# A minibinder against a LysR-family regulator

The target is a LysR-family transcriptional regulator of the glycine cleavage system operon. Its binding site combines an exposed strand, several helices and arginine-rich loops.

Target sequence: MQKSTVRTGRPARARTAGTEPSSSLQWDDVRYFLALAREGSLSAAARRLGVEHTTVARRADALEQALGVRLFDRLPRGWRLTAEGNALAERAGRMEQEAAGFARAAAGAGSLRGTVRVSAPPTLASHIIAPNLATLRRQWPGIDLVLLGERRNANLMAHEADLAVRLSRPTSAALSTRPLGELGYGLYATPELLARPEAEWEFIGYDDTQRHMPQQRWLAAYAGTRRMILRCSDLAAIHRAALAGVGVAALPHFLASAETGTPLRRVSVSDPALQRPIWLVIHPDVRRSPRVRAVADGLIALFEAHRHVLAGA

The binder has 66 residues, with an N-terminal loop leading into three helices.

Starting sequence: DNIWDPDILDEEEMRQARNFFQYVFGNPENLRLFETGADPNKTDLYRYYTDRLRRHLIKRGLLPRD

In silico complex, binder last:
Amino acid sequence: MQKSTVRTGRPARARTAGTEPSSSLQWDDVRYFLALAREGSLSAAARRLGVEHTTVARRADALEQALGVRLFDRLPRGWRLTAEGNALAERAGRMEQEAAGFARAAAGAGSLRGTVRVSAPPTLASHIIAPNLATLRRQWPGIDLVLLGERRNANLMAHEADLAVRLSRPTSAALSTRPLGELGYGLYATPELLARPEAEWEFIGYDDTQRHMPQQRWLAAYAGTRRMILRCSDLAAIHRAALAGVGVAALPHFLASAETGTPLRRVSVSDPALQRPIWLVIHPDVRRSPRVRAVADGLIALFEAHRHVLAGA
Amino acid sequence: DNIWDPDILDEEEMRQARNFFQYVFGNPENLRLFETGADPNKTDLYRYYTDRLRRHLIKRGLLPRD
């Protein structure tokens, strides 16, 4: 990419307009564009790419100059795609997926060495997956694991994870899926709180942006008109608050039983307890990779070995 | 889509296994390197593909489970 050769005495527009647009379009510039489009800020894109934010800005400007179109609105709260930017981001995303697939095919028969990225709900990652990784490491010592907190489906399609553990089946027909079992929930509180009259019980739930989660709807139906006195954005905070006696919470069984000393008690309910299916999801471009399959097999075996703790009773 | 059975190899995975075995055992230099253990990735892939093929054949009823 060449910066404009604007000089005094000659119209910059004539040089820019007279230059062949996009004849030197570089794939690397498109990669920077996609990162910025997905993150919405220079600093976030720079962290993801491992570069300075000025490099991201320069590459985005270079791409706009090469194409002769504006791709971003530079707003006070961050950069936003124009209509042309959105169209290019969709095309560039497909190109990125094709290039990644080509690179994996060019590696030949595959490898049991390298990085496998696993996305999972944070408490399943911390309490079920991470504590049991030693067995996988012994079997396949050449595989390095990256264990990521819960991620949106768009991030999975952007190749930020090879495998995902999810609590709902993805709707995309492009993803390979396999059931891993059921995640059981109960209502839990400290014995001291449960000794109070039920009409006086108070509740801990998720914030309003998450009101459609099955466990939140289940909790709200049980609570009725009783107060939800704390709302949290994440399950770990809900769990810690329940342990501190703040209120009744809907918790997965494995998490409610994770602490000794001041154990939570399960509330008896007349309705069936909530169960959520657990799904293994594989990005289609890596489904046949030996190292991804080895990790997938390890996760399948791990969730099978823990099926009773996960499903509960 | 779709639901997949991790014990079944599809046609592309079968081809990958064939290509691996042909690469290692169809070329004397590659076989020599495999036998010395000089390439741990090839040793791991041998173990991987033999296990995958065994599971596939058991699932298809072409090999006894024991």

All structures and effects on binding described here come from computation, not experiment. Each variant is built on, and compared with, the best design so far: the incumbent.

## The helices and the N-terminal loop

We begin with Lys42→Met in helix 3, where the lysine has no lasting contact with the target. Per the model, this edit probably boosts affinity, and it is carried forward. Met42 makes no steady contact either, but the pose shifts. Binder Tyr23 settles against target Ala103 and Arg104, binder Glu29 approaches target Glu96, and binder Asn41 loses its hydrogen bond to target Ser111. The benefit appears to be indirect.

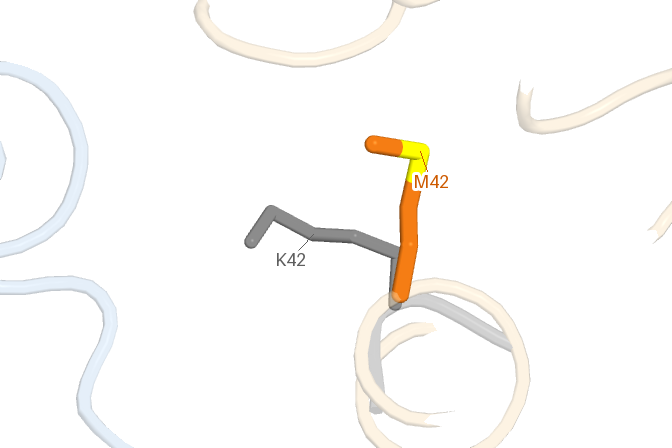
Lys42→Met, with the old side chain gray and the new one orange; target residues, blue in other close-ups, are too distant to be drawn. In every panel, a dashed line is a polar contact in that particular model; the text counts only contacts that most of the models share.

Next come Ile3→Phe, Phe20→Tyr and Arg55→Tyr. Ile3 lies against target Arg169, Phe20 rests on target Ala109, and Arg55 forms a salt bridge with target Asp297. With these edits in place, predicted binding is far weaker, and the incumbent stays. No reliable pose emerges. Tyrosine cannot replace that salt bridge, but any of the edits could be responsible.

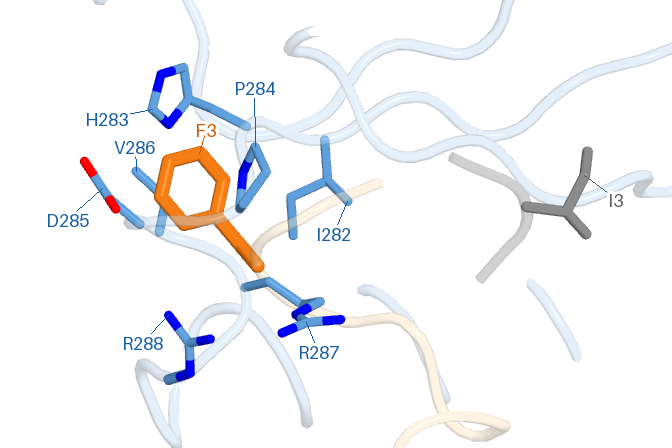
Ile3→Phe, shown with target residues Ile282 through Arg288.

Asn19→Ser shortens a helix 1 side chain that hydrogen-bonds to the backbone of target Ala107. Once it is in the sequence, affinity is expected to be lower, so the variant is set aside. That bond disappears, as does one from binder Gln16 to the backbone of target Arg288. In this setting, serine may fall short of its partner.

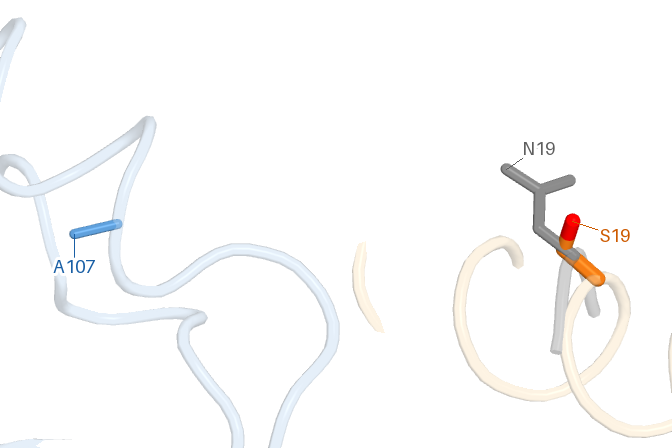
Asn19→Ser beside target Ala107.

Asp1→Asn neutralizes a side chain that only grazes target Arg169. This variant's modelled affinity seems about the same as the incumbent's, and Asp1 stays. Asn1 rests against the arginine, apparently an even trade for a loose charge attraction.

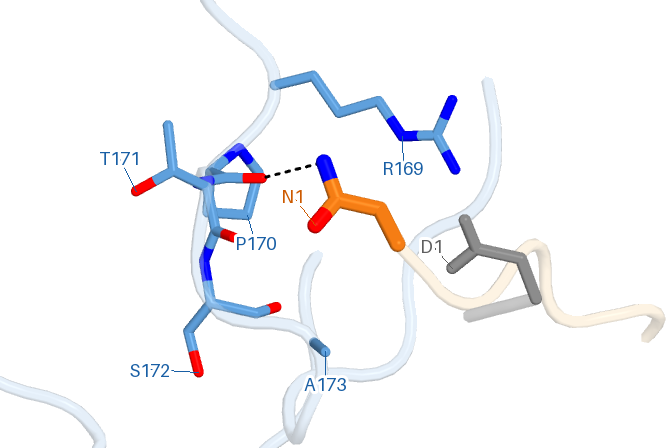
Asp1→Asn with target residues Arg169 through Ala173.

Gln16→Ile replaces the helix 1 amide that bonds to the backbone of target Arg288. The binder bearing it is predicted to engage the target less tightly, and the edit is dropped. Ile16 touches target Gly108, while binder Leu45 and Tyr48 lose contact with target Ser111 and Trp140, respectively. The new packing probably cannot repay these losses and the missing hydrogen bond.

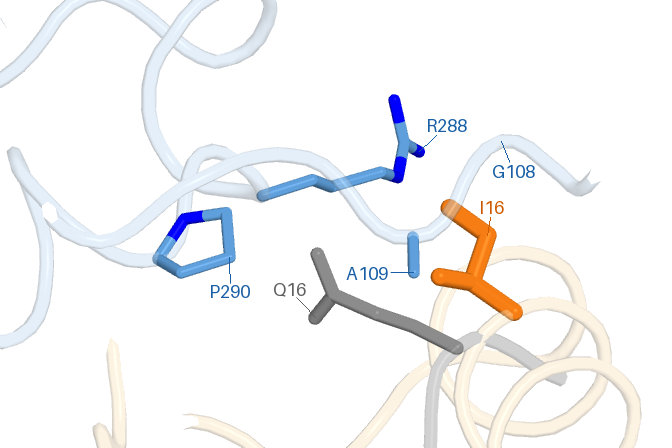
Gln16→Ile among target Gly108, Ala109, Arg288 and Pro290.

## The strand pairing and its surroundings

Asn2→Lys and Pro6→Tyr are now combined with Asn19→Ser. Asn2 pairs backbone to backbone with target Thr177 and hydrogen-bonds to target Arg169 and Leu175. Pro6 sits against target Arg178 and Ile300, its backbone bonded to target Arg293, while Asn19 holds target Ala107. Per the model, this set probably lowers affinity sharply, and it is discarded. There is no trustworthy pose to inspect, though a lysine beside target Arg169 could be repelled.

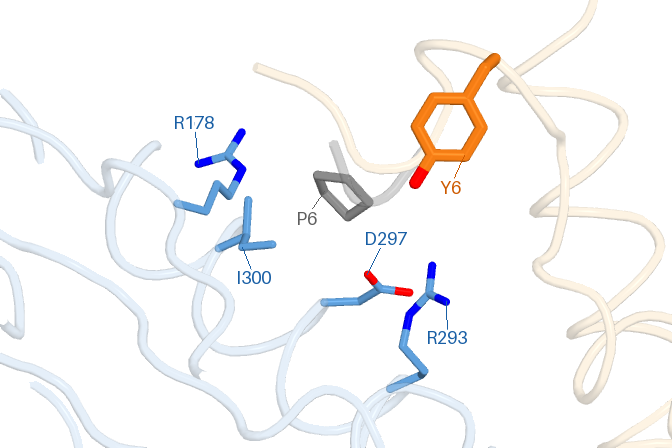
Pro6→Tyr with target Arg178, Arg293, Asp297 and Ile300.

Another variant carries Asn2→Asp, Glu29→Asp and Tyr48→Ala. Asn2 makes the bonds just described, and Glu29 in helix 2 forms a salt bridge with target Arg48. The binder's own Tyr48, in helix 3, nestles against target Leu112, Pro290 and Arg293. With these edits in place, computed binding is much weaker than for the incumbent, which stands. The pose is uncertain, but stripping the aromatic ring from that patch is a plausible cause.

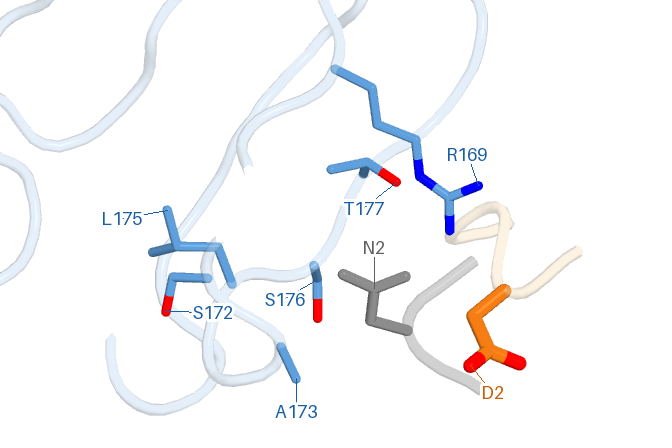
Asn2→Asp near target Arg169, Leu175, Ser176 and Thr177.

Asp1→Gln, Asn2→Arg and Tyr23→Arg alter both the tip of the loop, near target Arg169, and the helix 1 ring lying on target Ala103 and Arg104. Once they are in, predicted affinity is lower, and none is kept. Gln1 hydrogen-bonds to target Arg169 and Thr171, but Arg2 makes only backbone bonds, to target Leu175 and Thr177. Arg23 finds no stable partner, and binder Gln16 and Phe20 lose their contacts. A loosened helix 1 may outweigh anything gained at the tip.

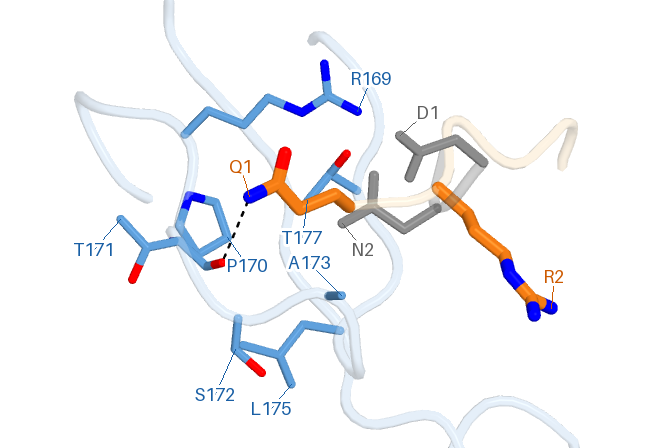
Asn2→Arg and Asp1→Gln with target Arg169, Thr171, Leu175 and Thr177.

## The helical face

Glu29→Asp is now tested alone, shortening the acid that pairs with target Arg48 and lies near target Glu96. Seemingly, this variant's predicted affinity about matches the incumbent's, so Glu29 remains. Asp29 has no persistent contact, and binder Arg52 gains a bond to the backbone of target Arg293. Losing an attraction and a repulsion together may cancel out. This points toward positions 2 and 48 as the trouble in the earlier combination.

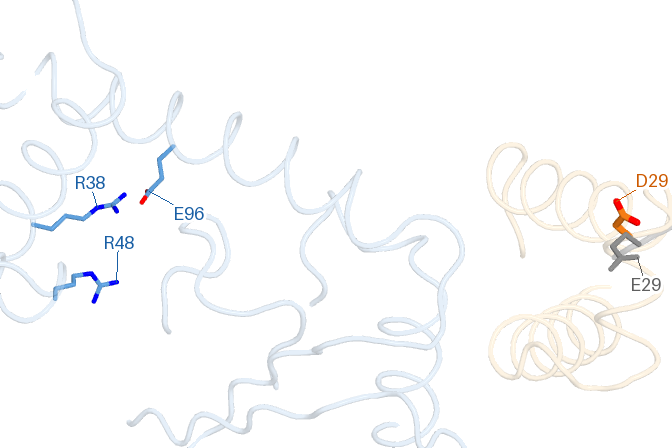
Glu29→Asp with target Arg38, Arg48 and Glu96.

Tyr23→Met, Pro40→Asp and Arg47→His follow. Tyr23 covers target Ala103 and Arg104, and Pro40 brushes target Arg113. Arg47 lies on target Trp140 and bonds to the backbone of target Gln139. This binder is modelled as engaging less tightly than the incumbent and is passed over. Met23 and His47 make no lasting contacts, Asp40 stays peripheral, and binder Gln16 and Phe20 again let go. That recurring pattern suggests the Tyr23 ring helps seat helix 1.

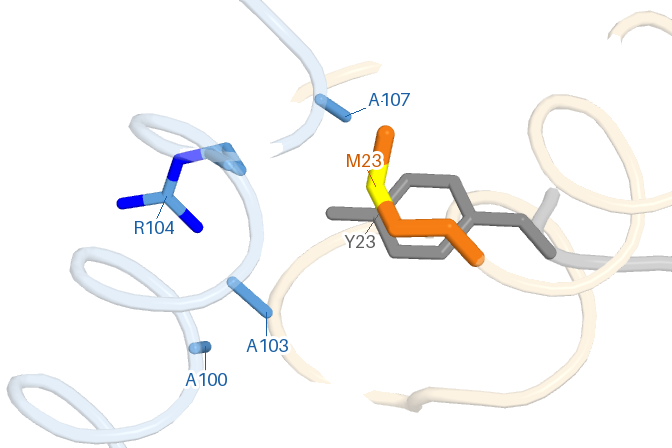
Tyr23→Met facing target Ala100, Ala103, Arg104 and Ala107.

Asp39→Met, Arg52→Pro and Arg55→Tyr come together. Asp39, in a loop, skims target Arg104. Both helix 3 arginines form salt bridges with target Asp297, and Arg52 also leans on the like-charged target Arg293. Per the model, affinity probably falls steeply, so the incumbent holds. No dependable pose results. Both bridging charges are gone, however, and proline is likely to disrupt the helix.

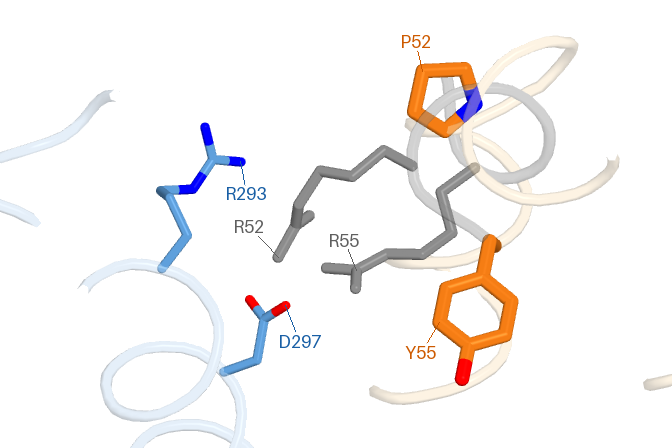
Arg52→Pro and Arg55→Tyr with target Arg293 and Asp297.

## Around the target's arginines

Ile3→Glu is tried with Pro6→Tyr and Asn19→Ser. Ile3 touches target Arg169, Pro6 contacts target Arg178, Arg293 and Ile300, and Asn19 bonds to target Ala107. With these edits in place, predicted binding is stronger, and this variant becomes the incumbent. Glu3 forms a salt bridge with target Arg169. Tyr6 keeps proline's partners, extends onto target Ala296 and Asp297, and adds hydrogen bonds to target Arg293 and Asp297. Ser19 does reach target Ala107 this time, although binder Asn2 no longer rests on target Leu175.

Charge pairing and broader packing probably explain the gain, but neither is isolated. The same edits at positions 6 and 19 fared badly alongside Asn2→Lys, so the accompanying edit evidently matters.

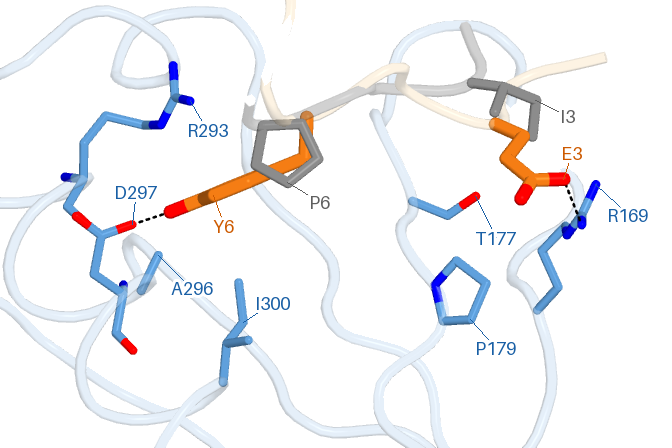
Pro6→Tyr and Ile3→Glu with target Arg169, Arg293, Ala296, Asp297 and Ile300.

Next are Leu33→Ile, Asp44→Met and Tyr49→His. Leu33 in helix 2 touches target Glu96. In helix 3, Asp44 lies against target Leu112 and Trp140, and Tyr49 bonds to the backbone of target Ala109. Once these edits are made, affinity is expected to be far lower, and they are dropped. No pose is firm enough to explain why, though histidine may lack tyrosine's reach.

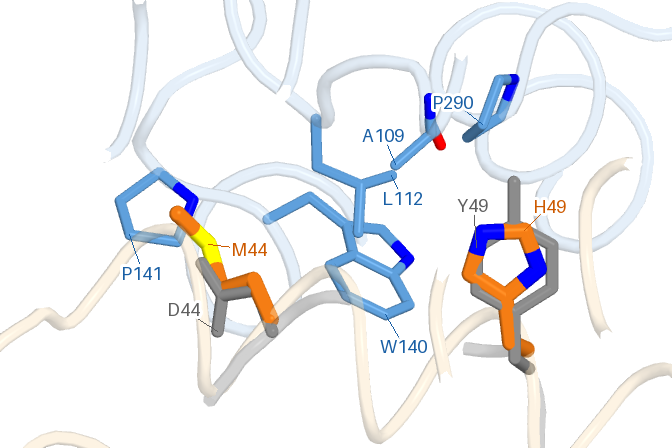
Asp44→Met and Tyr49→His with target Ala109, Leu112, Trp140 and Pro290.

Asp10→Glu, Ala38→Ser and Asp39→Ala all fall in binder loops. Asp10 and Asp39 now form salt bridges with target Arg288 and Arg104, respectively, and the Ala38 backbone bonds to target Gln97. This variant's computed affinity appears far below that of the incumbent, which is retained. The binder cannot be placed with confidence. Alanine removes a paired charge and the longer glutamate might misalign another, so either could contribute.

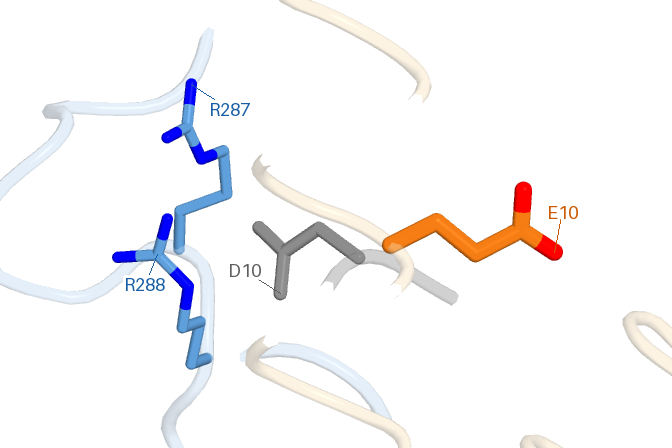
Asp10→Glu beside target Arg287 and Arg288.

Ala17→Ile and Phe21→His change helix 1 positions with no regular target contact, while Asn41→Asp changes a helix 3 residue resting on target Arg113. The binder bearing them is predicted to engage more tightly and takes over as incumbent. Asp41 keeps that packing and adds a salt bridge to the arginine, whereas Ile17 and His21 still lack steady partners. Binder Tyr49 gains a bond to the backbone of target Gly110 and touches target Pro290, while binder Asp44 and Leu45 shed some packing. The new charge pair is the likeliest explanation, though the helix 1 edits could act indirectly.

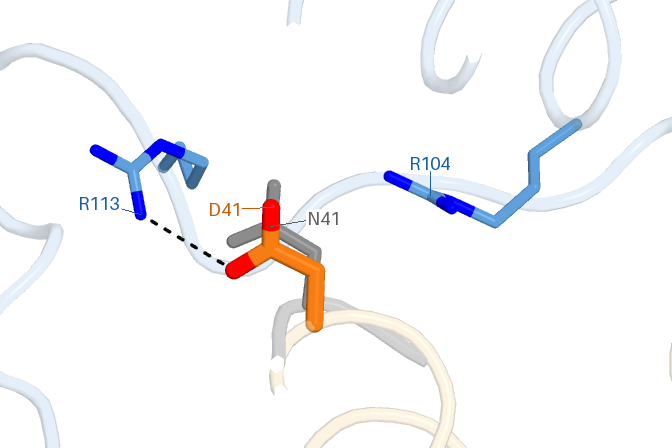
Asn41→Asp with target Arg104 and Arg113.

Glu3→Ile is combined with Phe20→Met and Tyr23→Ile. Glu3 pairs with target Arg169 and touches target Pro179, Phe20 rests on target Ala109, and Tyr23 spans target Ala103, Arg104 and Ala107. Per the model, these edits probably reduce affinity greatly, and the incumbent stays. No convincing pose is found. Earlier incumbents tolerated Ile3, so the missing rings are plausible causes, alongside the lost charge.

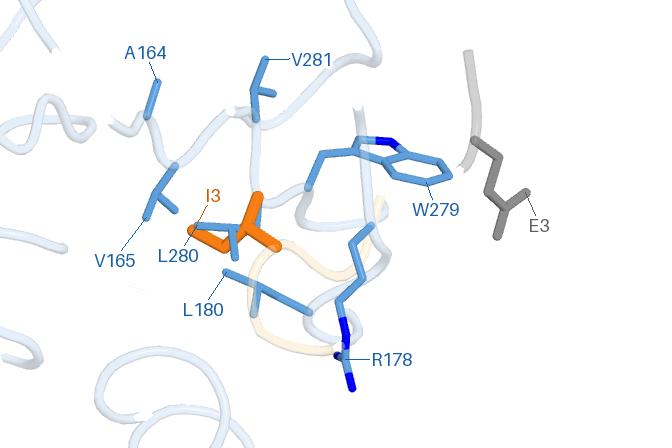
Glu3→Ile, shown with target Arg178, Leu180, Trp279 and Val281.

## The whole interface

The best design carries Ile3→Glu, Pro6→Tyr, Ala17→Ile, Asn19→Ser, Phe21→His, Asn41→Asp and Lys42→Met. It is predicted to bind far better than the starting design, with a confidently modelled interface.

Final sequence: DNEWDYDILDEEEMRQIRSFHQYVFGNPENLRLFETGADPDMTDLYRYYTDRLRRHLIKRGLLPRD

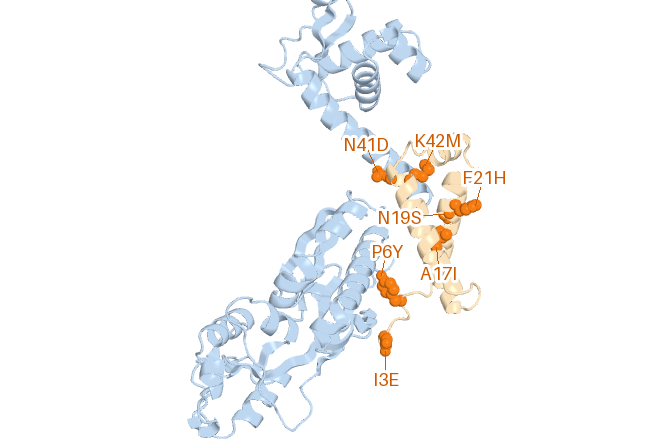
The final complex, with the target pale blue, the binder pale orange and side chains that differ from the start as orange spheres.

The predictions favor acids facing this target's arginines: binder Glu3 at target Arg169, Asp10 at target Arg287 and Arg288, Glu13 at target Arg293, Asp39 at target Arg104, and Asp41 at target Arg113. Binder Arg55 supplies the opposite charge for target Asp297.

They also favor aromatic packing from binder Trp4, Tyr6, Phe20, Tyr23, Tyr48 and Tyr49, supported by Leu45. Amides appear to suit binder positions 2 and 16, and the backbones of Asn2 and Trp4 pair with target Thr177.

They disfavor charged residues at binder position 2, isoleucine at 16, proline within helix 3, and loss of the contacting rings or the Arg55 salt bridge. Most of these preferences come from combined edits, so the overall pattern is firmer than the case for any single residue.